# Reshaping a nanobody against phosphoglycerate mutase

An aspartate on a surface loop sits at the heart of this site on phosphoglycerate mutase from Alphaproteobacteria, with a methionine close by. The binder is a nanobody, and both chains are numbered sequentially, without antibody-specific numbering.

Target sequence: MDMMLEQRVIAGHPIFLVRHGQTEWNVAARCQGQLDSDLTERGRAQADQVGVILKRLMADIPEWRDKVRLVSSPLGRTQETTRIINRHLDLPVTLDARLAEVSFGDWEGMTRAEIEAANPWLADHGPHGWQFHAPNGERYAGVRDRLLAFVAEVDRPTIAISHGMSGRILRAHYAGLDQETACRLPVPQDRVFRLSRAGVEEVA

Starting nanobody: QVQLQESGGGLVQPGGSLRLSCAASGDIASILRIGWYRQSPGKQRELVATIFSNGDTGHVYSVKGRFTISRENAKNAWYLQMNSLKPEDTGVYYCHATLRRKPSSWGQGTQVTVSS

Here is the predicted structure of the unmutated complex.
């Protein structure tokens, strides 16, 4: 009994998780973390597409129309993504720092090649999860804990605008996946993930 | 093999400006990135702005439009121009260098206090 209760921090209402649109640093393959870079034109189009998807979902879910919350990470790229999405939804927006991206500390803004130049051992690390070695960065469990604190406060259907790695961590929690598997999850910028007791499903 | 010395901190009123300087000596060619970090009271040190060897820069959202990071090649110095300062900008500001094939280097820090 206690093990089952400890394993289930799941909101009683669905969370519709969204990653911000493509940014200049996504194109440049720079590790973003909590530093800010602007959305590209493609990133703005991706945000608009997500807005269309979410408007359609609102039409199909009665509690969505009356009770839905729109919550965004406070980072610049997520706020701009939210602004574009909200052209379709016209909802009040709440900012929540618990939805912010993983801080990558000393490695923020650097490409993997630049980081490898400073840290040659990284050349032997695979392509996933290496960011959690960043000095002065956040660790997986710490980010998971702040995301779950957000989840514990969800009291209605909620649209959550967040990031790539933070999104992986939250989706992995809902899907019962470990850290290694979480770091391999795809992070599309034009899709919505529904998180619920049924697990994780991509909404087309 | 790279030493960093910050200067330019101090007490300033809200809305005021400061320019922090970071002078580097030693193996300058090994520097891949300079970052300015801030440690606010009771918080962990956070990266605020960065400049890369190619001149590209990055900032956290909270300082966008207020802080500018730059370099003066002739002096091997980097600057953080801080305008429109707010009480939440109070903290110790550190210069940090990411180095090729070497441990990174930190300056000793300079205090910035924004209060009336």
């Amino acid at each position: 009994m206690d093990m089952m209760l400890e394993q289930r921090v799941i909101a009683g209402h669905p969370i519709f998780l969204v990653r911000h649109g493509q940014t200049e640093w996504n194109v440049a393959a720079r590790c973003q973390g909590q530093l800010d870079s602007d959305l590209t034109e493609r990133g703005r189009a991706q945000a608009d597409q997500v807005g269309v998807i979410l408007k359609r979902l609102m039409a199909d879910i009665p509690e969505w129309r009356d009770k839905v919350r729109l919550v965004s990470s406070p980072l610049g790229r997520t706020q701009e993504t939210t602004r574009i999405i909200n052209r379709h939804l016209d909802l009040p927006v709440t900012l929540d720092a618990r939805l912010a991206e993983v801080s990558f500390g000393d490695w923020e803004g650097m490409t993997r090649a630049e980081i490898e130049a400073a840290n040659p051992w990284l050349a032997d690390h695979g392509p996933h999860g290496w960011q959690f070695h960043a000095p002065n960065g956040e660790r997986y469990a710490g980010v998971r804990d702040r995301l779950l604190a957000f989840v514990a406060e969800v009291d209605r259907p909620t649209i959550a605008i967040s990031h790539g790695m933070s999104g992986r961590i939250l989706r992995a929690h809902y899907a019962g996946l470990d850290q290694e598997t979480a770091c391999r999850l795809p992070v599309p910028q034009d899709r919505v993930f529904r998180l619920s007791r049924a697990g994780v499903e991509e909404v087309a | 093999q790279v030493q960093l010395q910050e200067s330019g901190g101090g007490l300033v009123q809200p809305g005021g400006s400061l320019r922090l300087s970071c002078a580097a000596s030693g193996d300058i060619a090994s520097i891949l990135r300079i970052g300015w970090y801030r440690q606010s009271p009771g918080k962990q040190r956070e990266l605020v702005a960065t400049i890369f060897s190619n001149g590209d820069t990055g900032h956290v959202y909270s300082v966008k439009g207020r802080f500018t990071i730059s370099r003066e090649n002739a002096k091997n110095a980097w600057y953080l121009q801080m305008n429109s300062l707010k009480p939440e900008d109070t903290g110790v500001y550190y210069c940090h260098a990411t180095l090729r094939r070497k441990p990174s280097s930190w300056g000793q820090g300079t205090q910035v206090t924004v209060s009336s």

At the outset, the nanobody's Arg33, Tyr37 and His96 gather around that aspartate, the target's Asp106. Each candidate mutates the working design, the best so far, and is compared with it. Every structure and outcome here comes from a prediction model, with nothing measured in a lab.

## T98V/R101G

What do valine and glycine do in CDR3?

Result: Predicted binding is improved, and this becomes the working design. Val98 rests against the target's Met110 as threonine did, perhaps a better match for that nonpolar neighbor. Gly101 keeps the backbone hydrogen bond to the target's Ala117, which needs no arginine side chain. Neither mutation can be credited alone.

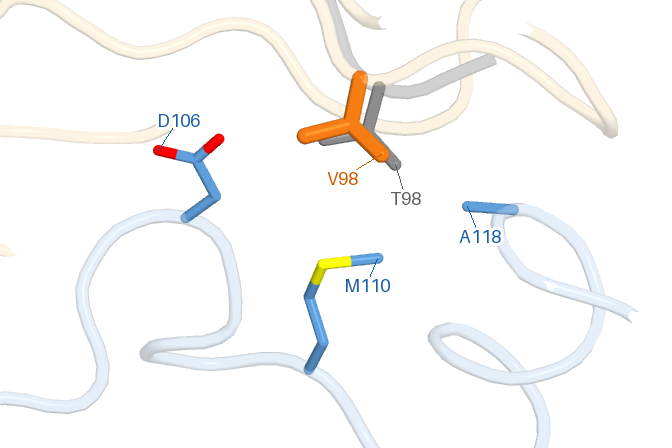
T98V near the target's Asp106, Met110 and Ala118, with the old side chain gray, the new one orange and target residues blue. Here and below, any dashes link polar atoms that lie close in one sampled model; only those that persist from model to model count as bonds in the text.

## N54D

How does an added negative charge in CDR2 fare?

Result: The candidate is predicted to bind worse. Asn54 only grazes the target's Arg30, whereas Asp54 forms a salt bridge with it, as does the binder's Asp56. These gains don't explain the loss, though crowding like charges may carry a cost.

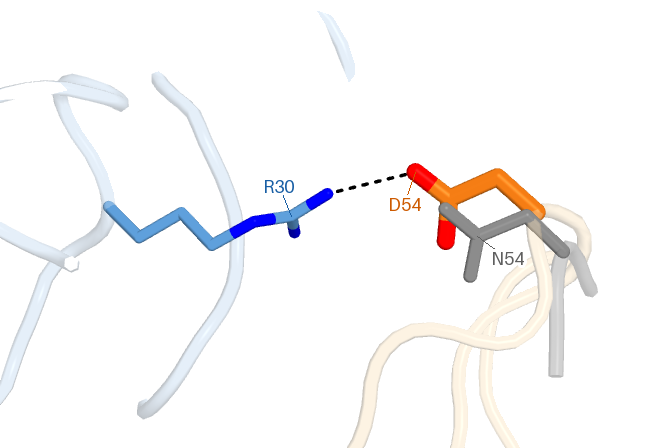
N54D beside the target's Arg30.

## R33K

Can lysine stand in for arginine in CDR1?

Result: Predicted binding is essentially unchanged, so Arg33 stays. Lysine still hydrogen-bonds to the backbone of the target's Asp106 and Glu108 and lies against Met110, but no longer packs on Asp106. The binder's Tyr37 loses a bond to that aspartate's backbone, while its Leu47 gains contact with the target's Glu108. Either long, positive side chain seems to suit this acidic loop.

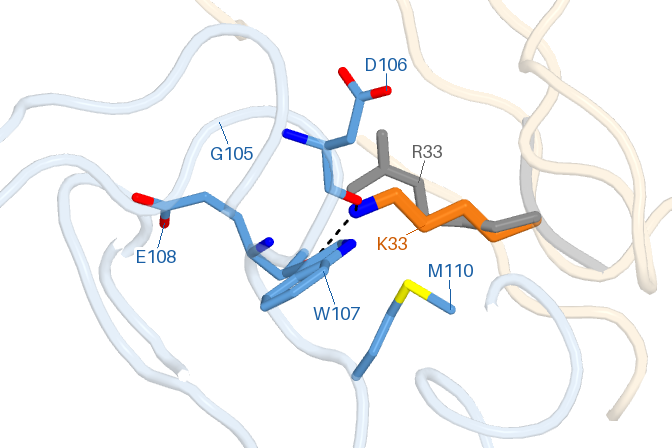
R33K with the target's loop from Gly105 to Met110.

## T50V/T57K/G101A

What follows from changing two CDR2 threonines and the CDR3 glycine?

Result: This combination is predicted to bind better and is carried forward. Val50 packs against the target's Leu35, which threonine hardly reached, while Lys57 remains at the fringe of the target's Trp25. Ala101 adds a backbone bond to the target's Ala118 and touches Pro120.

Elsewhere, the binder's Arg33, Leu47 and Asp56 gain contacts with the target's Gly105 backbone, Glu108 and Arg30, respectively. Closer nonpolar packing plausibly helps, but no mutation is isolated.

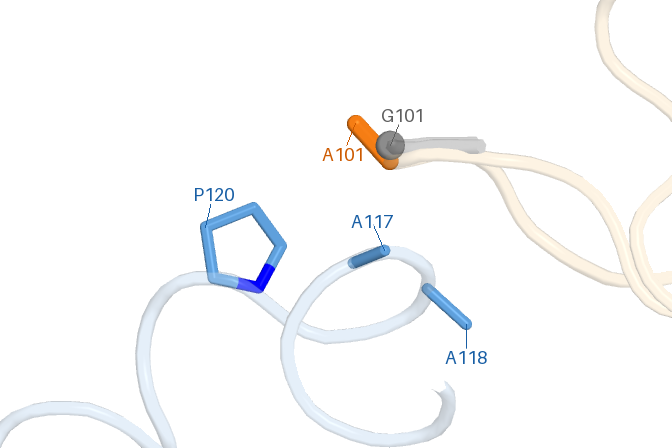
G101A beside the target's Ala117, Ala118 and Pro120.

## L32I/D56Q/R100A

What about a substitution in each CDR?

Result: Predicted binding is reduced. Ile32 keeps leucine's contacts with the target's Ala117 and Ala118 but loses Met110. Gln56 trades the salt bridge with the target's Arg30 for a hydrogen bond and packing, and Ala100 largely gives up arginine's contact with the target's Ala117. The binder's Val98 and Ala101 also lose contacts, so the cost may be shared.

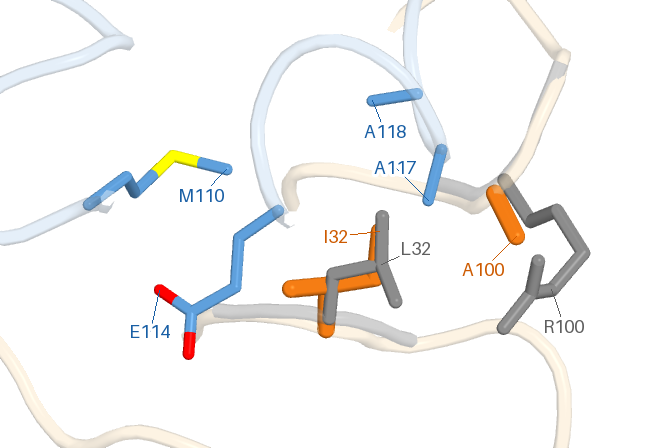
L32I/R100A near the target's Met110, Glu114, Ala117 and Ala118.

## L32F/F52Y/L99Y

How do larger aromatic side chains fare across the CDRs?

Result: The candidate is predicted to bind far worse, with no reliable pose. In the working design, Leu32 and Phe52 both lie against the target's Met110, while Leu99 skims its Ala118. Extra bulk may crowd this surface, but the responsible mutation is unknown.

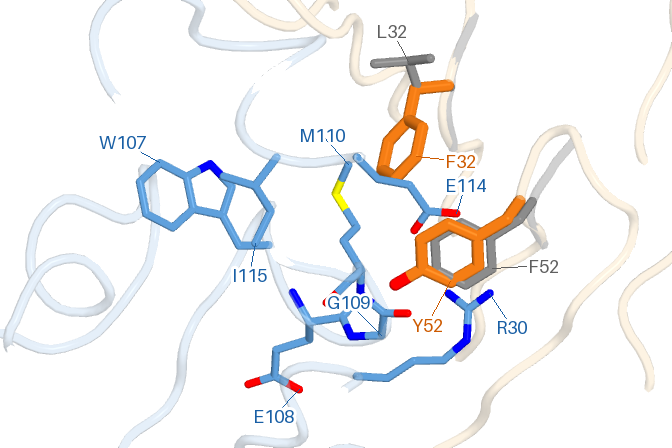
F52Y/L32F laid onto the working design's pose, near the target's Arg30, Gly109, Met110 and Glu114.

## G58I

What happens when a CDR2 glycine becomes isoleucine?

Result: Predicted binding is sharply reduced, and the model cannot place the nanobody confidently. Gly58 scarcely touches the target's Trp25, but it adjoins the binder's His59, whose backbone bonds to the target's Asp36. A branched side chain may obstruct that approach or strain the backbone.

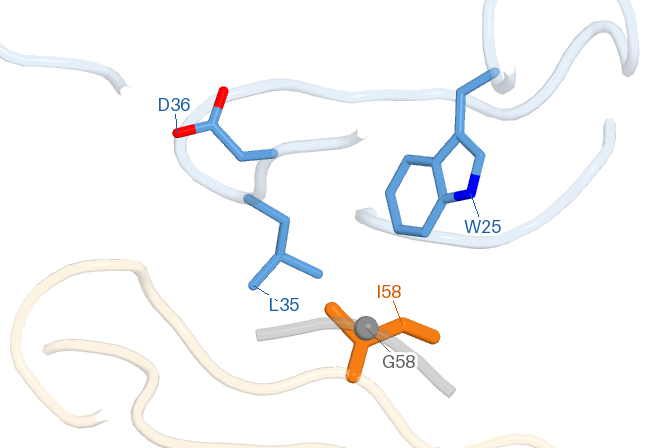
G58I near the target's Trp25, Leu35 and Asp36.

## K57T/K102S

What does replacing lysines in CDR2 and CDR3 do?

Result: There is no appreciable change in predicted binding, and both lysines stay. Before and after, positions 57 and 102 merely brush the target's Trp25 and Ala118, respectively. The binder's Asp56 loses its salt bridge to the target's Arg30, suggesting that this pairing is dispensable.

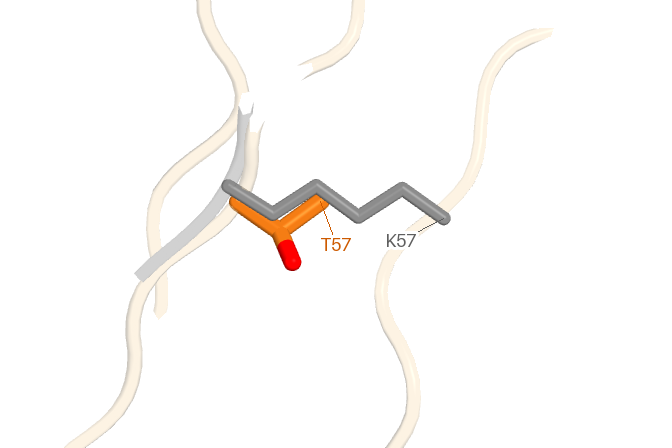
K57T, with no target residue close enough to be drawn.

## L32I/R33Q

How does CDR1 respond to isoleucine and glutamine side by side?

Result: This pair is predicted to bind much worse. Gln33 still touches the target's Met110 but loses arginine's bonds to the backbone of Gly105, Asp106 and Glu108. Ile32 shifts from the target's Met110 toward Glu114, and CDR3 loses contacts too. Since lysine was tolerated at 33, losing a positive hydrogen-bond donor is a plausible cause, although L32I may contribute.

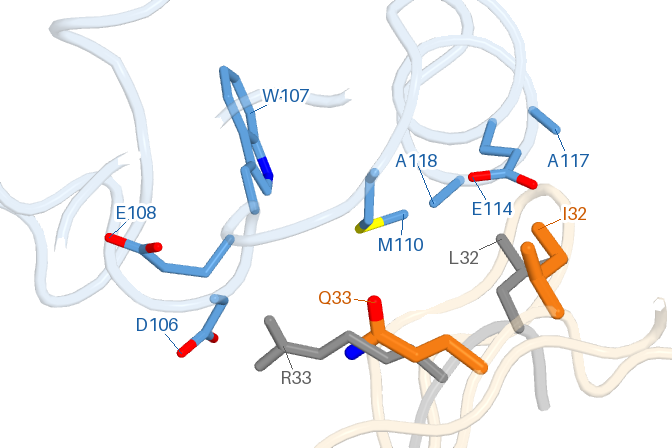
R33Q/L32I near the target's Asp106, Glu108, Met110 and Glu114.

## V50D

What does aspartate do in place of the CDR2 valine?

Result: Predicted binding falls steeply, and no dependable pose emerges. Val50 packs against the target's Leu35. The earlier threonine was polar but neutral, whereas aspartate probably forces a charge against this greasy side chain.

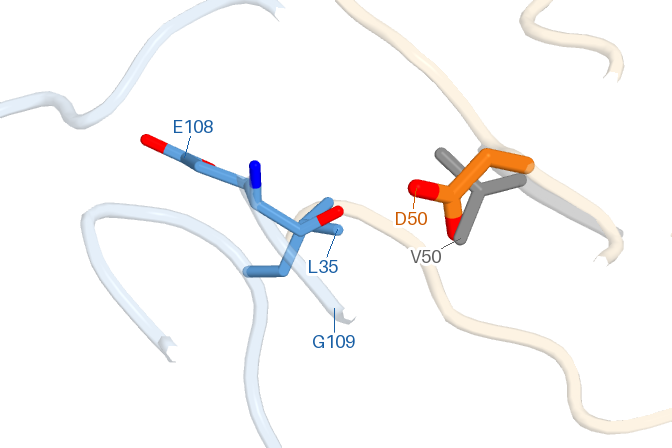
V50D near the target's Leu35, Glu108 and Gly109.

## V98M

How does a longer nonpolar side chain fare in CDR3?

Result: Met98 is predicted to bind far worse. It keeps valine's contact with the target's Met110 but loses Asp106. The binder's Arg33, His96 and Ala101 also lose hydrogen bonds to the target's Gly105, Asp106 and Ala118, respectively. Threonine and valine are both compact, so methionine's length may disturb its neighbors.

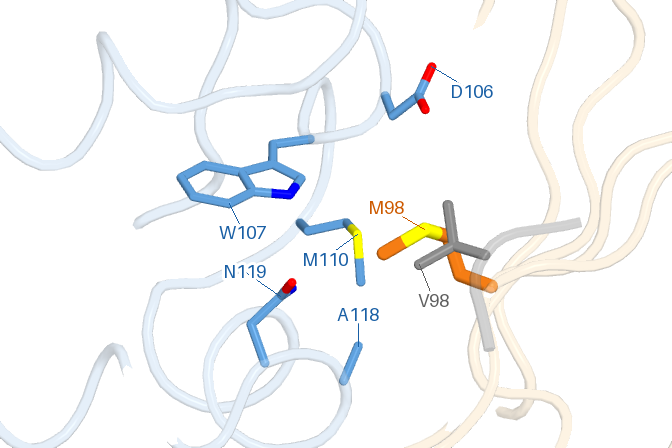
V98M near the target's Asp106, Trp107, Met110 and Ala118.

## F52Y/D56S/R100K

What comes of tyrosine and serine in CDR2, with lysine in CDR3?

Result: Predicted binding is greatly reduced. Tyr52 retains phenylalanine's packing and adds bonds to the backbone of the target's Glu108 and Gly109. However, Ser56 lets go of the target's Arg30, Lys100 barely reaches its Ala117, and the binder's Arg33 slips off the target's Met110. Added hydrogen bonds do not guarantee a better prediction, and the blame cannot be assigned here.

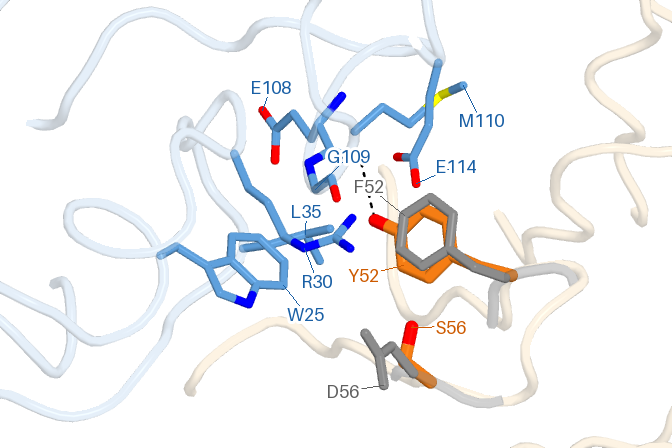
F52Y/D56S near the target's Arg30, Glu108, Gly109 and Met110.

## D56N/R100L

What if charged residues in CDR2 and CDR3 become neutral?

Result: The candidate is predicted to bind worse. Asn56 loses the salt bridge with the target's Arg30, while Leu100 still rests on its Ala117. The binder's Arg33, Val98 and Ala101 each lose a contact. Because the bridge disappeared harmlessly earlier, R100L is a suspect, though an unproven one.

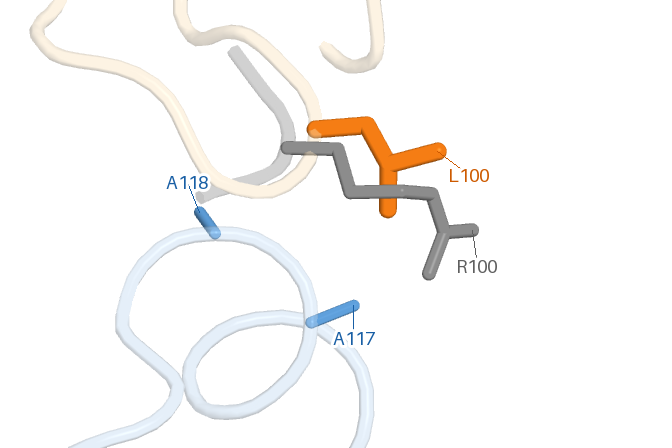
R100L beside the target's Ala117 and Ala118.

## F52T

What happens when threonine replaces the CDR2 phenylalanine?

Result: Predicted binding is improved, and Thr52 joins the working design. Phenylalanine packed on the target's Gly109 and Met110, whereas threonine only skims Arg30, Gly109 and Glu114. The binder's Asp56 and Tyr61 gain packing on the target's Arg30 and Gln79, respectively, although Val98 loses its contact with the target's Asp106. Removing the ring may let the surrounding surface settle more comfortably.

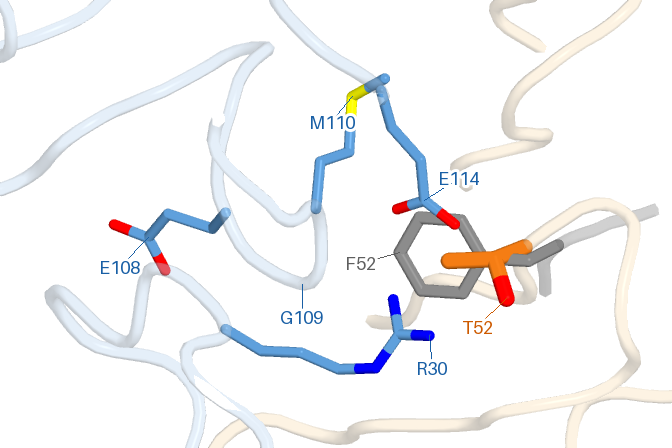
F52T near the target's Arg30, Gly109, Met110 and Glu114.

## R100Y

How does tyrosine compare with arginine in CDR3?

Result: Tyr100 is predicted to bind much worse. Both residues pack on the target's Ala117, and the binder's Tyr37 even gains a bond to the backbone of the target's Asp106. The contacts leave this drop unexplained.

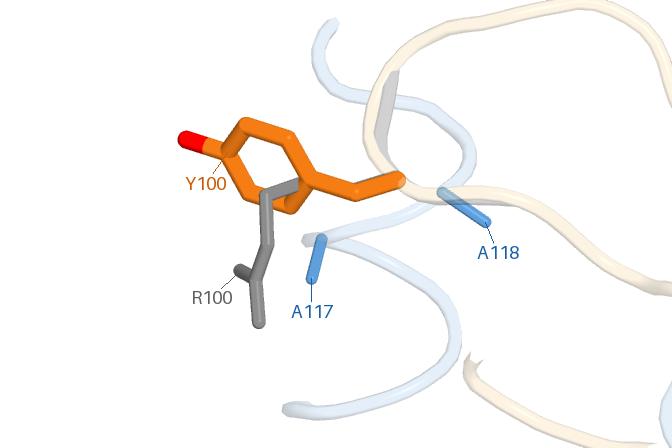
R100Y beside the target's Ala117 and Ala118.

## S104T

Does an extra methyl group late in CDR3 matter?

Result: Predicted binding holds steady, and Ser104 is kept. Either side chain only brushes the target's Asp106, so the methyl probably has little to engage.

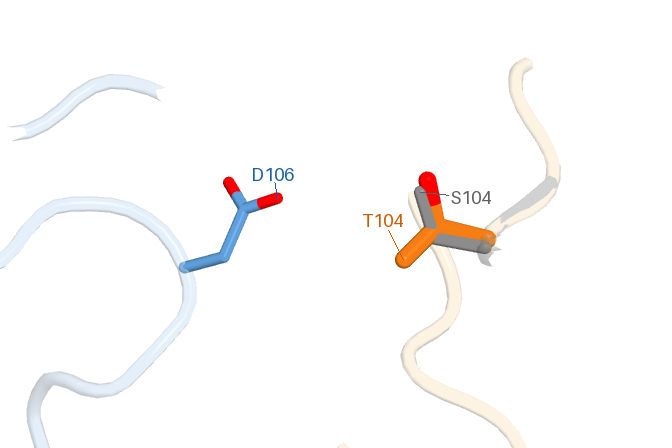
S104T beside the target's Asp106.

## The complete design

The overall best carries T50V/F52T/T57K/T98V/R101A. It is predicted to bind far better than the starting nanobody, with a confidently modelled interface.

Final nanobody: QVQLQESGGGLVQPGGSLRLSCAASGDIASILRIGWYRQSPGKQRELVAVITSNGDKGHVYSVKGRFTISRENAKNAWYLQMNSLKPEDTGVYYCHAVLRAKPSSWGQGTQVTVSS

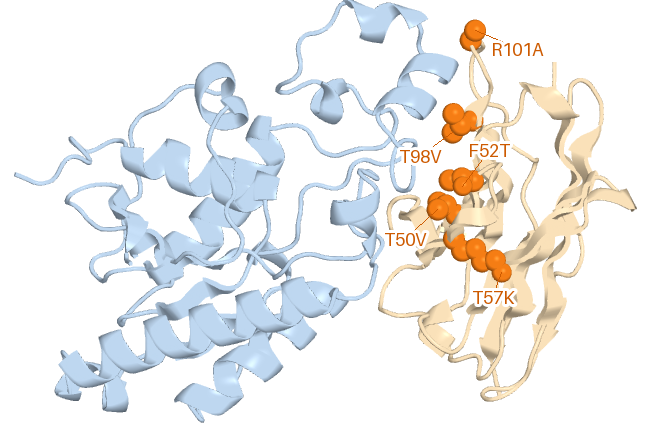
The final complex, with the target pale blue, the binder pale orange and side chains that differ from the start as orange spheres.

## What this target wants

The predictions favor a long, positive side chain at binder position 33, arginine or lysine, bonding to the backbone of the target's acidic loop. The binder's Tyr37 and His96 complete the setting around the target's Asp106.

Modest nonpolar side chains suit the nearby patches: the binder's Leu32 and Val98 on the target's Met110, Leu47 and Val50 on its Leu35, and Ala101 on its Pro120. Backbone bonds join the binder's His59 and Ala101 to the target's Asp36 and Ala117. From the framework, Tyr61 rests on the target's Gly76 and Gln79, and Lys64 pairs with its Asp38.

On the binder, the predictions also favor threonine over phenylalanine at 52, glycine at 58 and arginine at 100, while positions 57, 102 and 104 look more forgiving. They argue against aspartate at 50 or 54, extra bulk at 58 or 98, tyrosine at 100, and judging a mutation by its new contacts alone.